# Reading an antibody interface with RusA, mutation by mutation

The starting design is an antibody Fv that sits across a helix of its target, the endodeoxyribonuclease RusA, and reaches the neighbouring loops and strands. Nothing here is measured in an experiment: the structures and binding effects are all computational predictions.

Target: MHFYIDMKLPSLNEYINACRSSRYGGATFKAGIEDNIIHFIHKACLNKTLKPMGETPCELVITFFERTKKRDVDNIQSSVKFILDALQKAGILKNDSRRYVKQIYSTVKDADENRVLVEFANVE

Starting design: VH: EVQLQQSGGELAKPGASVKMSCKSSGYSSGFEFIHWAKQAAGAGLEWIGYIRPYNGITAYNAAFKGKATLAADKSSSTAYMAAAALTSEDSAVYYCARSDYDDYDYWGQGTTLTVSS VL: DVLMTQAPLTLPVSLGDQASISCRSSQALQDSDGEVYLEWYLQKPGQSPALLIYKGSNRASGVPDRFSGSGSGTDFTLKISRVEAEDLGVYYCFQFMHFPFTFGGGTKLEIK

Folding the sequences together gives this model.
Amino acid sequence: MHFYIDMKLPSLNEYINACRSSRYGGATFKAGIEDNIIHFIHKACLNKTLKPMGETPCELVITFFERTKKRDVDNIQSSVKFILDALQKAGILKNDSRRYVKQIYSTVKDADENRVLVEFANVE
Amino acid sequence: EVQLQQSGGELAKPGASVKMSCKSSGYSSGFEFIHWAKQAAGAGLEWIGYIRPYNGITAYNAAFKGKATLAADKSSSTAYMAAAALTSEDSAVYYCARSDYDDYDYWGQGTTLTVSS
Amino acid sequence: DVLMTQAPLTLPVSLGDQASISCRSSQALQDSDGEVYLEWYLQKPGQSPALLIYKGSNRASGVPDRFSGSGSGTDFTLKISRVEAEDLGVYYCFQFMHFPFTFGGGTKLEIK
Repeated sequence: MHFYIDMKLPSLNEYINACRSSRYGGATFKAGIEDNIIHFIHKACLNKTLKPMGETPCELVITFFERTKKRDVDNIQSSVKFILDALQKAGILKNDSRRYVKQIYSTVKDADENRVLVEFANVE
Repeated sequence: EVQLQQSGGELAKPGASVKMSCKSSGYSSGFEFIHWAKQAAGAGLEWIGYIRPYNGITAYNAAFKGKATLAADKSSSTAYMAAAALTSEDSAVYYCARSDYDDYDYWGQGTTLTVSS
Repeated sequence: DVLMTQAPLTLPVSLGDQASISCRSSQALQDSDGEVYLEWYLQKPGQSPALLIYKGSNRASGVPDRFSGSGSGTDFTLKISRVEAEDLGVYYCFQFMHFPFTFGGGTKLEIK
């Protein structure tokens, strides 16, 4: 089971800059990113390719496809936070505790387009 | 089996508001989507938006923002659509439709709204 | 908004004929996996729409094998190999790749 986020997710630096722009700038920025991710989740659900995990534990494999080499890996991978929060808000994960998410594997790959692949692996 | 029962037809005056209902019965995952669509007489279908009763998250067609408001009551398995500031152009059949995991979409029978001039 | 253009608008046929209905979108309806976000619906006279085809080519449960969907990108086709009286009505394509979700204008299948 998997889905794509067909967009470039923000870096850690962009999030920090939003947090510094105003008292509520970080919260507004985070909510906007999560809403975008939720819409990709919802489209996958509507197309019957993604469903709630329920009580089933999983491992997450997250691949960031980057069109350029300009961003540092740790800044790119910070967006795992937004992905997990969106998965919880959309009801795919009950929460991100180790009862439900046993591991998160995150990688960055060069590609022709910016996007993110999120995969749900079975726990064995 | 899944069934969607919509509320009865409505006759309204211009400027009024209406609230119509869509009650689901049968199996539910609890995570379904309830869509709403409009079909004016002799016209095609127009997507209004959806709501997820689980968490109340909605998406709207911008053409219906400010016109339509979607709501849901999980305890009664009922979704609602309210329409405000009615005009004769709001006269149509309104459908609800349910999308769920591992199941096909089901449509309600439609609610006819007539806004008198 | 993604424009969904169906052709023809009206398709007169004799029973037993083959029918072909096209749907063209103004934007591609596939995700990065190549999954197609297009459905076909039939609205029979006096009835609600009913799903015929999902993911561009898959028949919904109970849909006869005389119905077939094909296409990719922006061009999609619904074919009926031998039209029966129960197939009469208005056919709609529907996309949910891009918000807002949009229907085609409809193709009325009627007896000649």

Antibody residues carry H: for the heavy chain or L: for the light chain, and target residues have no prefix. Numbering runs sequentially along each chain.

Both chains meet the helix, with H:F33 against H42, C45 and L46, and L:F96 against L46 and N47. CDR-H3 faces K48, K51 and P52, while CDR-L1 reaches H2, Y4, D6 and R115. Each variant is built on and compared with the reference, the best design so far, which is initially the starting design.

## 1. H:D103N and L:Y37F

What happens when CDR-H3 loses a charge and CDR-L1 a hydroxyl?

Result: The pair is predicted to be tolerated, and the reference stays. H:D103 makes a backbone hydrogen bond to K48, which the asparagine only grazes. L:F37 lies against K43 and N47 just as the tyrosine does, suggesting that this contact needs no hydroxyl.

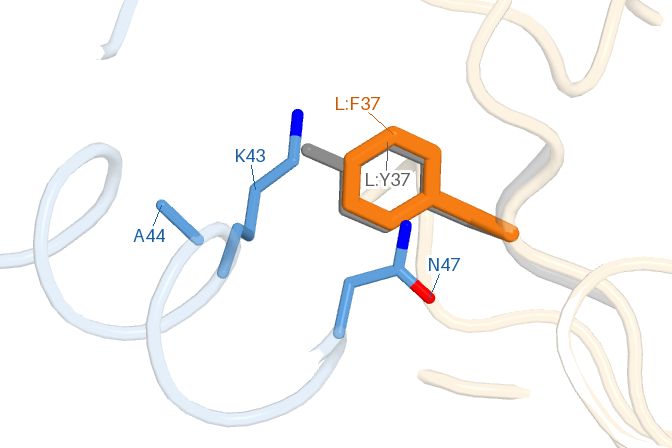
L:Y37F near K43, A44 and N47, with the old side chain gray, the new one orange and target residues blue. Each close-up shows one of several predicted models, with close polar atoms joined by dashes; the description keeps to bonds found in a majority of the models.

## 2. L:S32T

What does an added methyl group do at this CDR-L1 serine?

Result: Computed binding holds about level, so the reference is unchanged. Serine touches Y4 and R115 and hydrogen-bonds to D6 and R115. Threonine keeps only the R115 contacts, while L:E35 picks up T49. The bond to D6 appears dispensable.

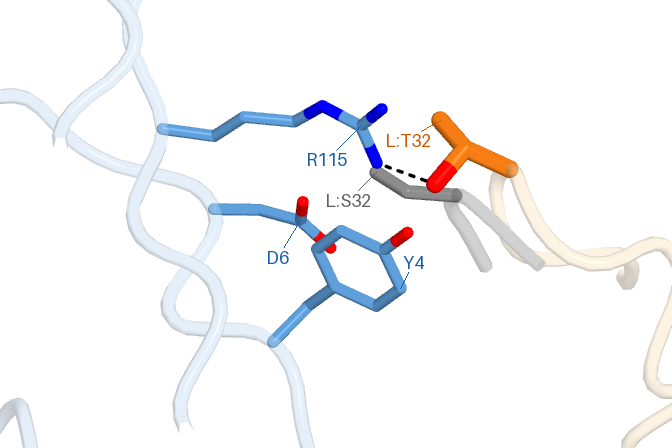
L:S32T beside Y4, D6 and R115.

## 3. H:F31N and H:F33W

How does CDR-H1 respond when one phenylalanine turns polar and another grows?

Result: Computed binding goes down sharply, and the pair is dropped. In the reference, H:F31 rests on P52 and H:F33 on H42, C45 and L46. The variant cannot be placed reliably on the target. Lost nonpolar contact or crowding by tryptophan could be responsible, and the pair cannot separate these explanations.

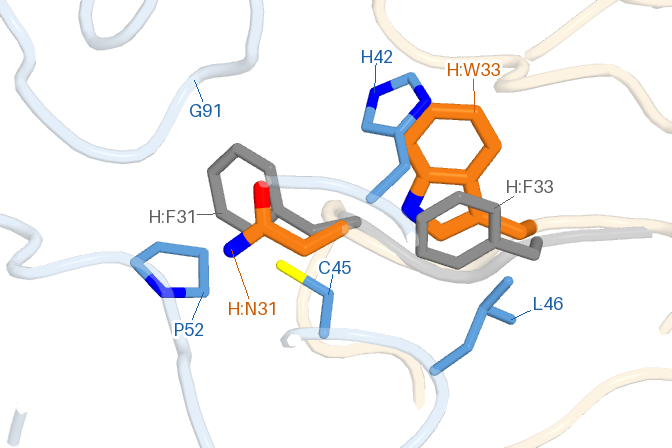
H:F31N and H:F33W, laid onto the earlier design's pose, with H42, C45, L46, P52 and G91.

## 4. L:S32D

What comes of placing a negative charge next to R115?

Result: The mutation is predicted to be damaging and is not kept. Aspartate forms a salt bridge with R115 but gives up serine's contacts with Y4 and D6. CDR-H3 also loses contacts with C45, K48 and P52. Threonine sheds Y4 and D6 without penalty, so the cost may lie in those CDR-H3 losses or in repulsion from the acidic D6.

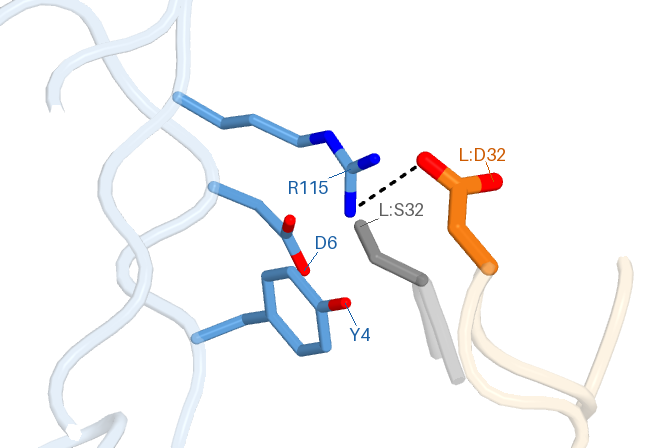
L:S32D with Y4, D6 and R115.

## 5. L:F96Y

How does a hydroxyl fare on the CDR-L3 ring facing L46 and N47?

Result: Computed binding goes down, leaving the reference in place. Tyrosine keeps both of phenylalanine's packing partners and adds a hydrogen bond to N47, and L:K55 gains one to the N47 backbone. The only contact lost is the packing of L:S32 on R115. Perhaps the longer side chain crowds the site, or the new bond fails to repay stripping water from the hydroxyl.

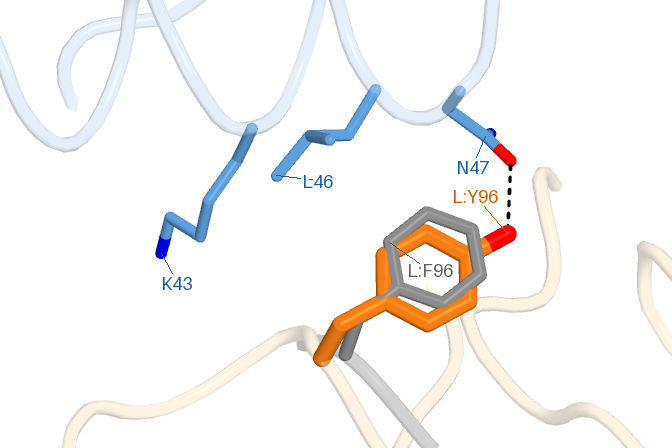
L:F96Y next to K43, L46 and N47.

## 6. H:D105N

What follows from neutralizing this CDR-H3 aspartate?

Result: The change is predicted to be tolerated, and the reference stands. The salt bridge to K48 disappears, and asparagine finds no lasting partner. Elsewhere, H:I57 gains I38 and H:Y101 loses C45, among other shifts. Charge pairs often contribute little when water competes for both partners, which may apply here.

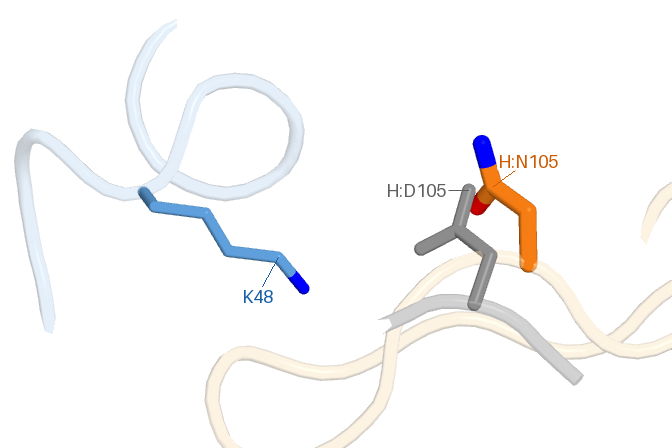
H:D105N and the target's K48.

## 7. H:F33M

Can a flexible nonpolar chain stand in for this CDR-H1 ring?

Result: Methionine is predicted to be severely damaging and is discarded. Phenylalanine covers H42, C45 and L46, whereas the variant has no dependable binding pose. Hydrophobicity alone seems insufficient, and the flat, rigid shape may matter.

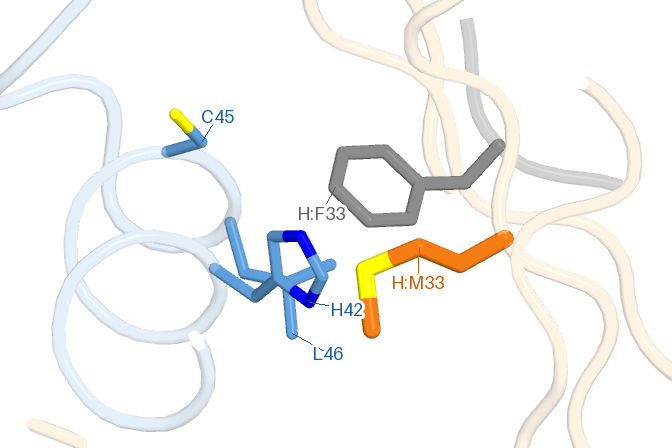
H:F33M with H42, C45 and L46.

## 8. H:F33Y

What if the same position keeps its ring and gains a hydroxyl?

Result: Computed binding goes down steeply, and the reference is retained. With no trustworthy pose, the new contacts cannot be read. Taken with methionine, this suggests that H42, C45 and L46 fit phenylalanine closely, leaving little room for a polar tip.

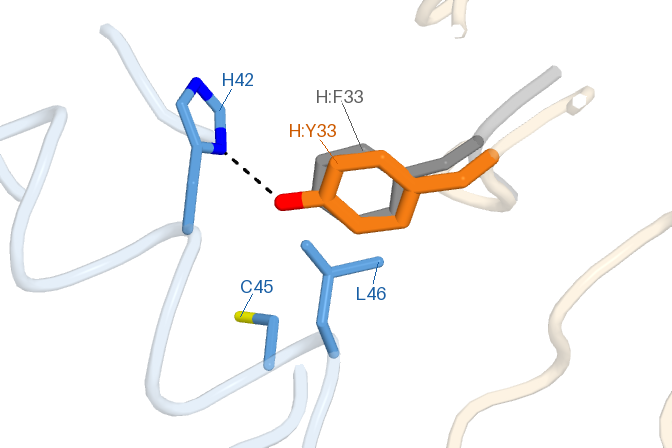
H:F33Y beside H42, C45 and L46.

## 9. H:S99N

What does a larger polar residue do at the base of CDR-H3?

Result: Asparagine is predicted to be highly damaging and goes no further. Serine only brushes L46 and K48, and the variant's placement is uncertain. Such faint contacts do not explain the loss, so serine may instead help shape the loop.

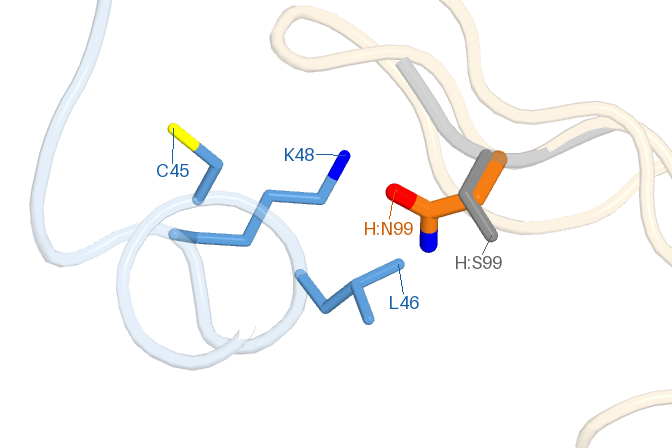
H:S99N near C45, L46 and K48.

## 10. H:Y54L and H:S99G

What happens when that serine shrinks to glycine and a CDR-H2 tyrosine becomes leucine?

Result: Computed binding goes down by a wide margin, so neither mutation is kept. In the reference, H:Y54 touches G91 and H:S99 skims L46 and K48, but the variant yields no reliable pose. A structural role for serine would fit both of its replacements, although the leucine could also be responsible here.

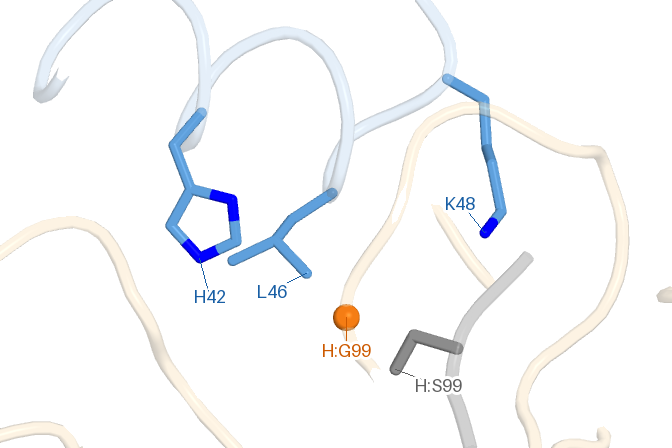
H:S99G with H42, L46 and K48.

## 11. L:S32Y

How does an aromatic ring fare at the CDR-L1 position facing Y4 and R115?

Result: Computed binding goes up, and this variant becomes the reference. Tyrosine still packs against Y4 and R115, and trades serine's hydrogen bonds to D6 and R115 for one to E113. A broad ring plausibly covers these aromatic and arginine side chains better than serine, threonine or aspartate can. The gain comes even though H:D105 loses its salt bridge to K48.

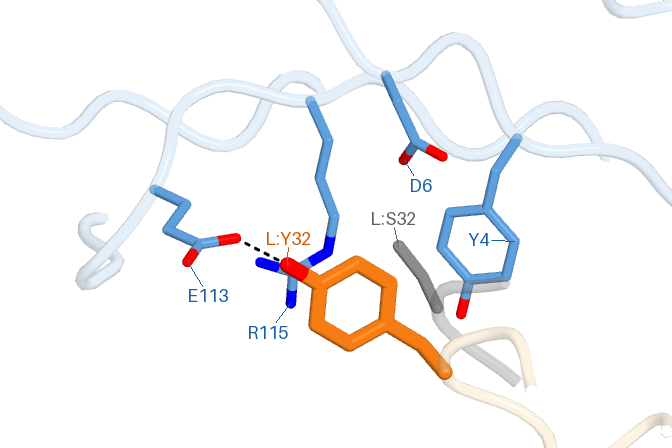
L:S32Y among Y4, D6, E113 and R115.

## 12. H:F31V

What does a smaller nonpolar residue do opposite P52?

Result: Valine is predicted to be damaging, so phenylalanine stays. Both touch P52, and the list of contacts offers no explanation. Aromatic rings often stack well on proline, an advantage that valine, like the earlier asparagine, would lack.

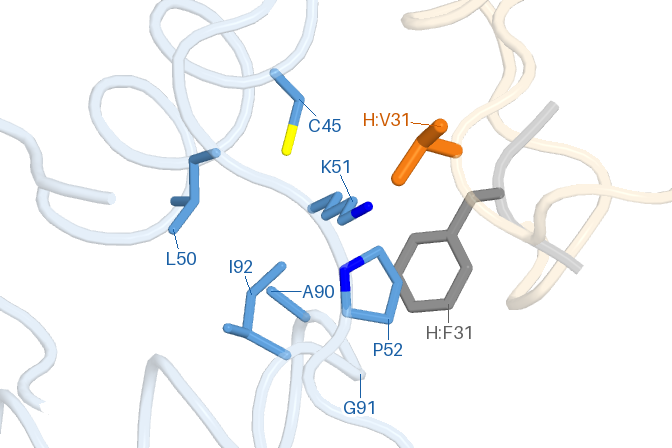
H:F31V near C45, P52, G91 and neighbouring target residues.

## 13. H:N55L and H:D102E

What comes of making a CDR-H2 asparagine nonpolar while lengthening a CDR-H3 acid?

Result: Together they are predicted to be advantageous, and both join L:S32Y in the reference. H:N55 hydrogen-bonds to the K89 backbone, whereas leucine rests on A90. H:D102 by now only grazes K51, and glutamate only grazes K48. H:Y50 loses its contact with L46. Nonpolar packing on alanine could help, but neither mutation is tested alone, so neither can take the credit.

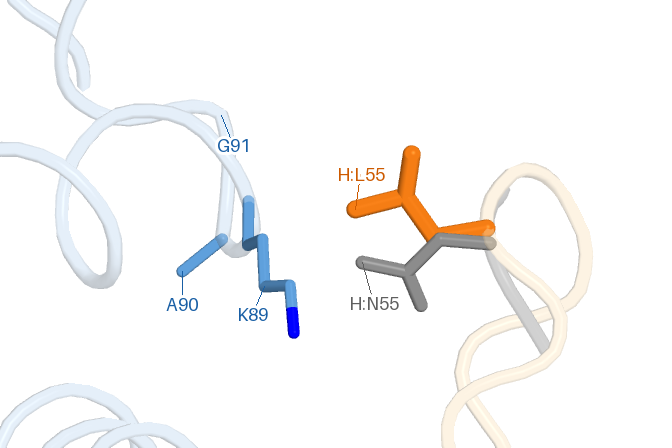
H:N55L beside K89, A90 and G91.

## 14. H:Y54H

How does a smaller, more polar ring behave at this CDR-H2 position?

Result: Computed binding is essentially unchanged, and tyrosine remains. In the current reference it has no persistent contact with the target, and histidine makes none either. There seems to be little interaction here to gain or lose.

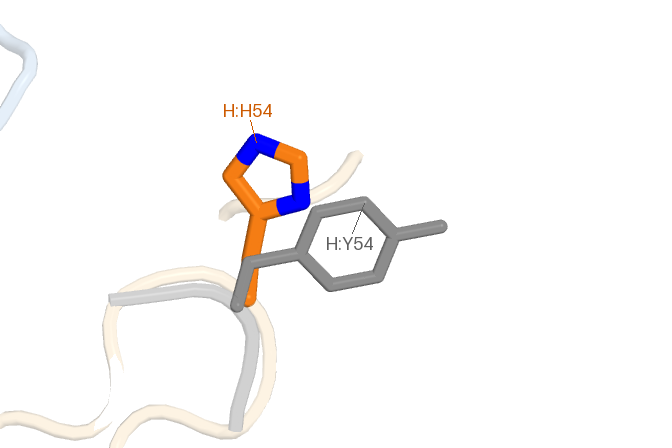
H:Y54H, with no target residue close enough to be drawn.

## 15. L:F96L

What happens when the CDR-L3 ring facing L46 and N47 gives way to leucine?

Result: Up goes computed binding, and L:F96L enters the reference. Leucine keeps both packing partners. H:Y50 regains L46, the H:T58 backbone bonds to H39, and L:D31 takes over from L:D33 in bonding to H2, though H:L55 leaves A90. Since the larger tyrosine scores below phenylalanine, a compact nonpolar side chain may let the Fv settle better against the helix.

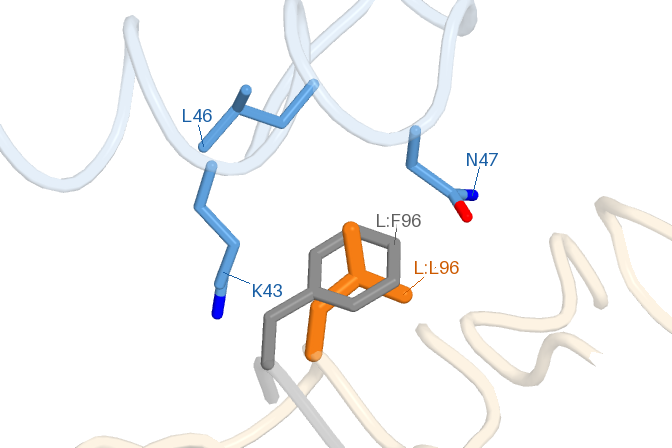
L:F96L with K43, L46 and N47.

## 16. H:Y101T and L:Y37T

What is the effect of turning tyrosines in CDR-H3 and CDR-L1 into threonines?

Result: The pair is predicted to be damaging and is set aside. H:T101 keeps K51 and P52 and adds C45, while L:T37 keeps N47 but loses K43. Despite some gains elsewhere, the bond from H:T58 to H39 and the contacts of L:D31 with H2 and Y4 vanish. Reduced aromatic coverage may be the cause, but the cost cannot be assigned to either position.

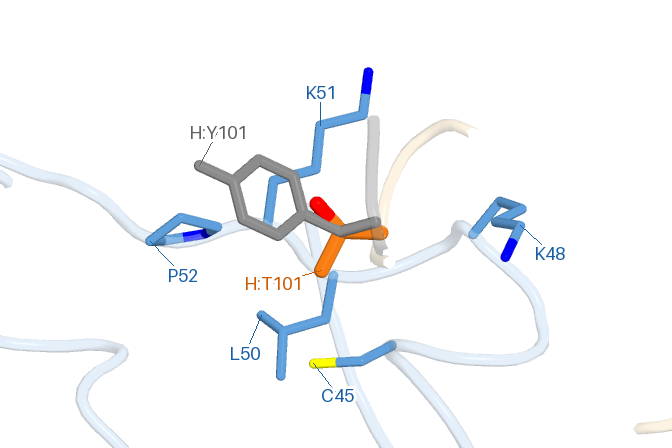
H:Y101T near C45, K48, L50, K51 and P52.

## What this target wants

The best design is variant 15, carrying L:S32Y, H:N55L, H:D102E and L:F96L. Its computed binding is far above that of the starting design, and its interface is predicted with confidence.

Final design: VH: EVQLQQSGGELAKPGASVKMSCKSSGYSSGFEFIHWAKQAAGAGLEWIGYIRPYLGITAYNAAFKGKATLAADKSSSTAYMAAAALTSEDSAVYYCARSDYEDYDYWGQGTTLTVSS VL: DVLMTQAPLTLPVSLGDQASISCRSSQALQDYDGEVYLEWYLQKPGQSPALLIYKGSNRASGVPDRFSGSGSGTDFTLKISRVEAEDLGVYYCFQLMHFPFTFGGGTKLEIK

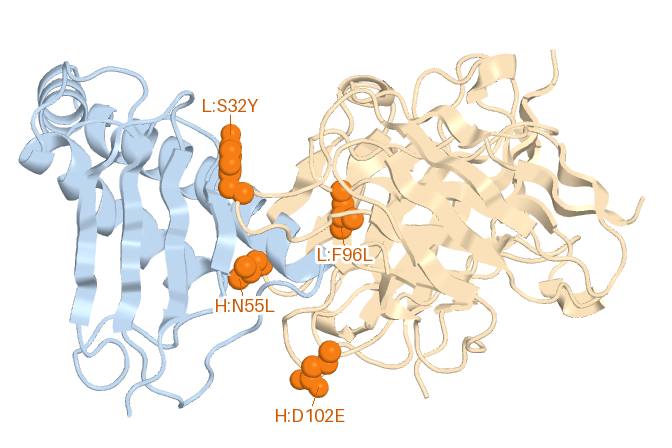
The whole final complex, with the target pale blue, the binder pale orange and side chains that differ from the start as orange spheres.

The modelled interface centres on the helix from H42 to N47. Here the predictions favor phenylalanine at H:33 and a compact nonpolar leucine at L:96. H:H35, H:Y50 and L:F101 complete the packing around L46, and H:Y50 and H:R52 hydrogen-bond to H42, though these residues are untested.

Around that centre, the predictions favor aromatic rings: tyrosine at L:32 against Y4 and R115, and phenylalanine at H:31 against P52. They also support keeping rings at H:101 and L:37 and adopting H:L55 with H:E102, but the evidence for each comes from paired mutations. The charges at H:103 and H:105 appear less important.

The predictions argue against replacing H:F33 or H:S99, shrinking H:F31, adding a hydroxyl at L:96 or putting an acid at L:32. On this target, they reward well-fitted packing more consistently than an extra hydrogen bond or salt bridge.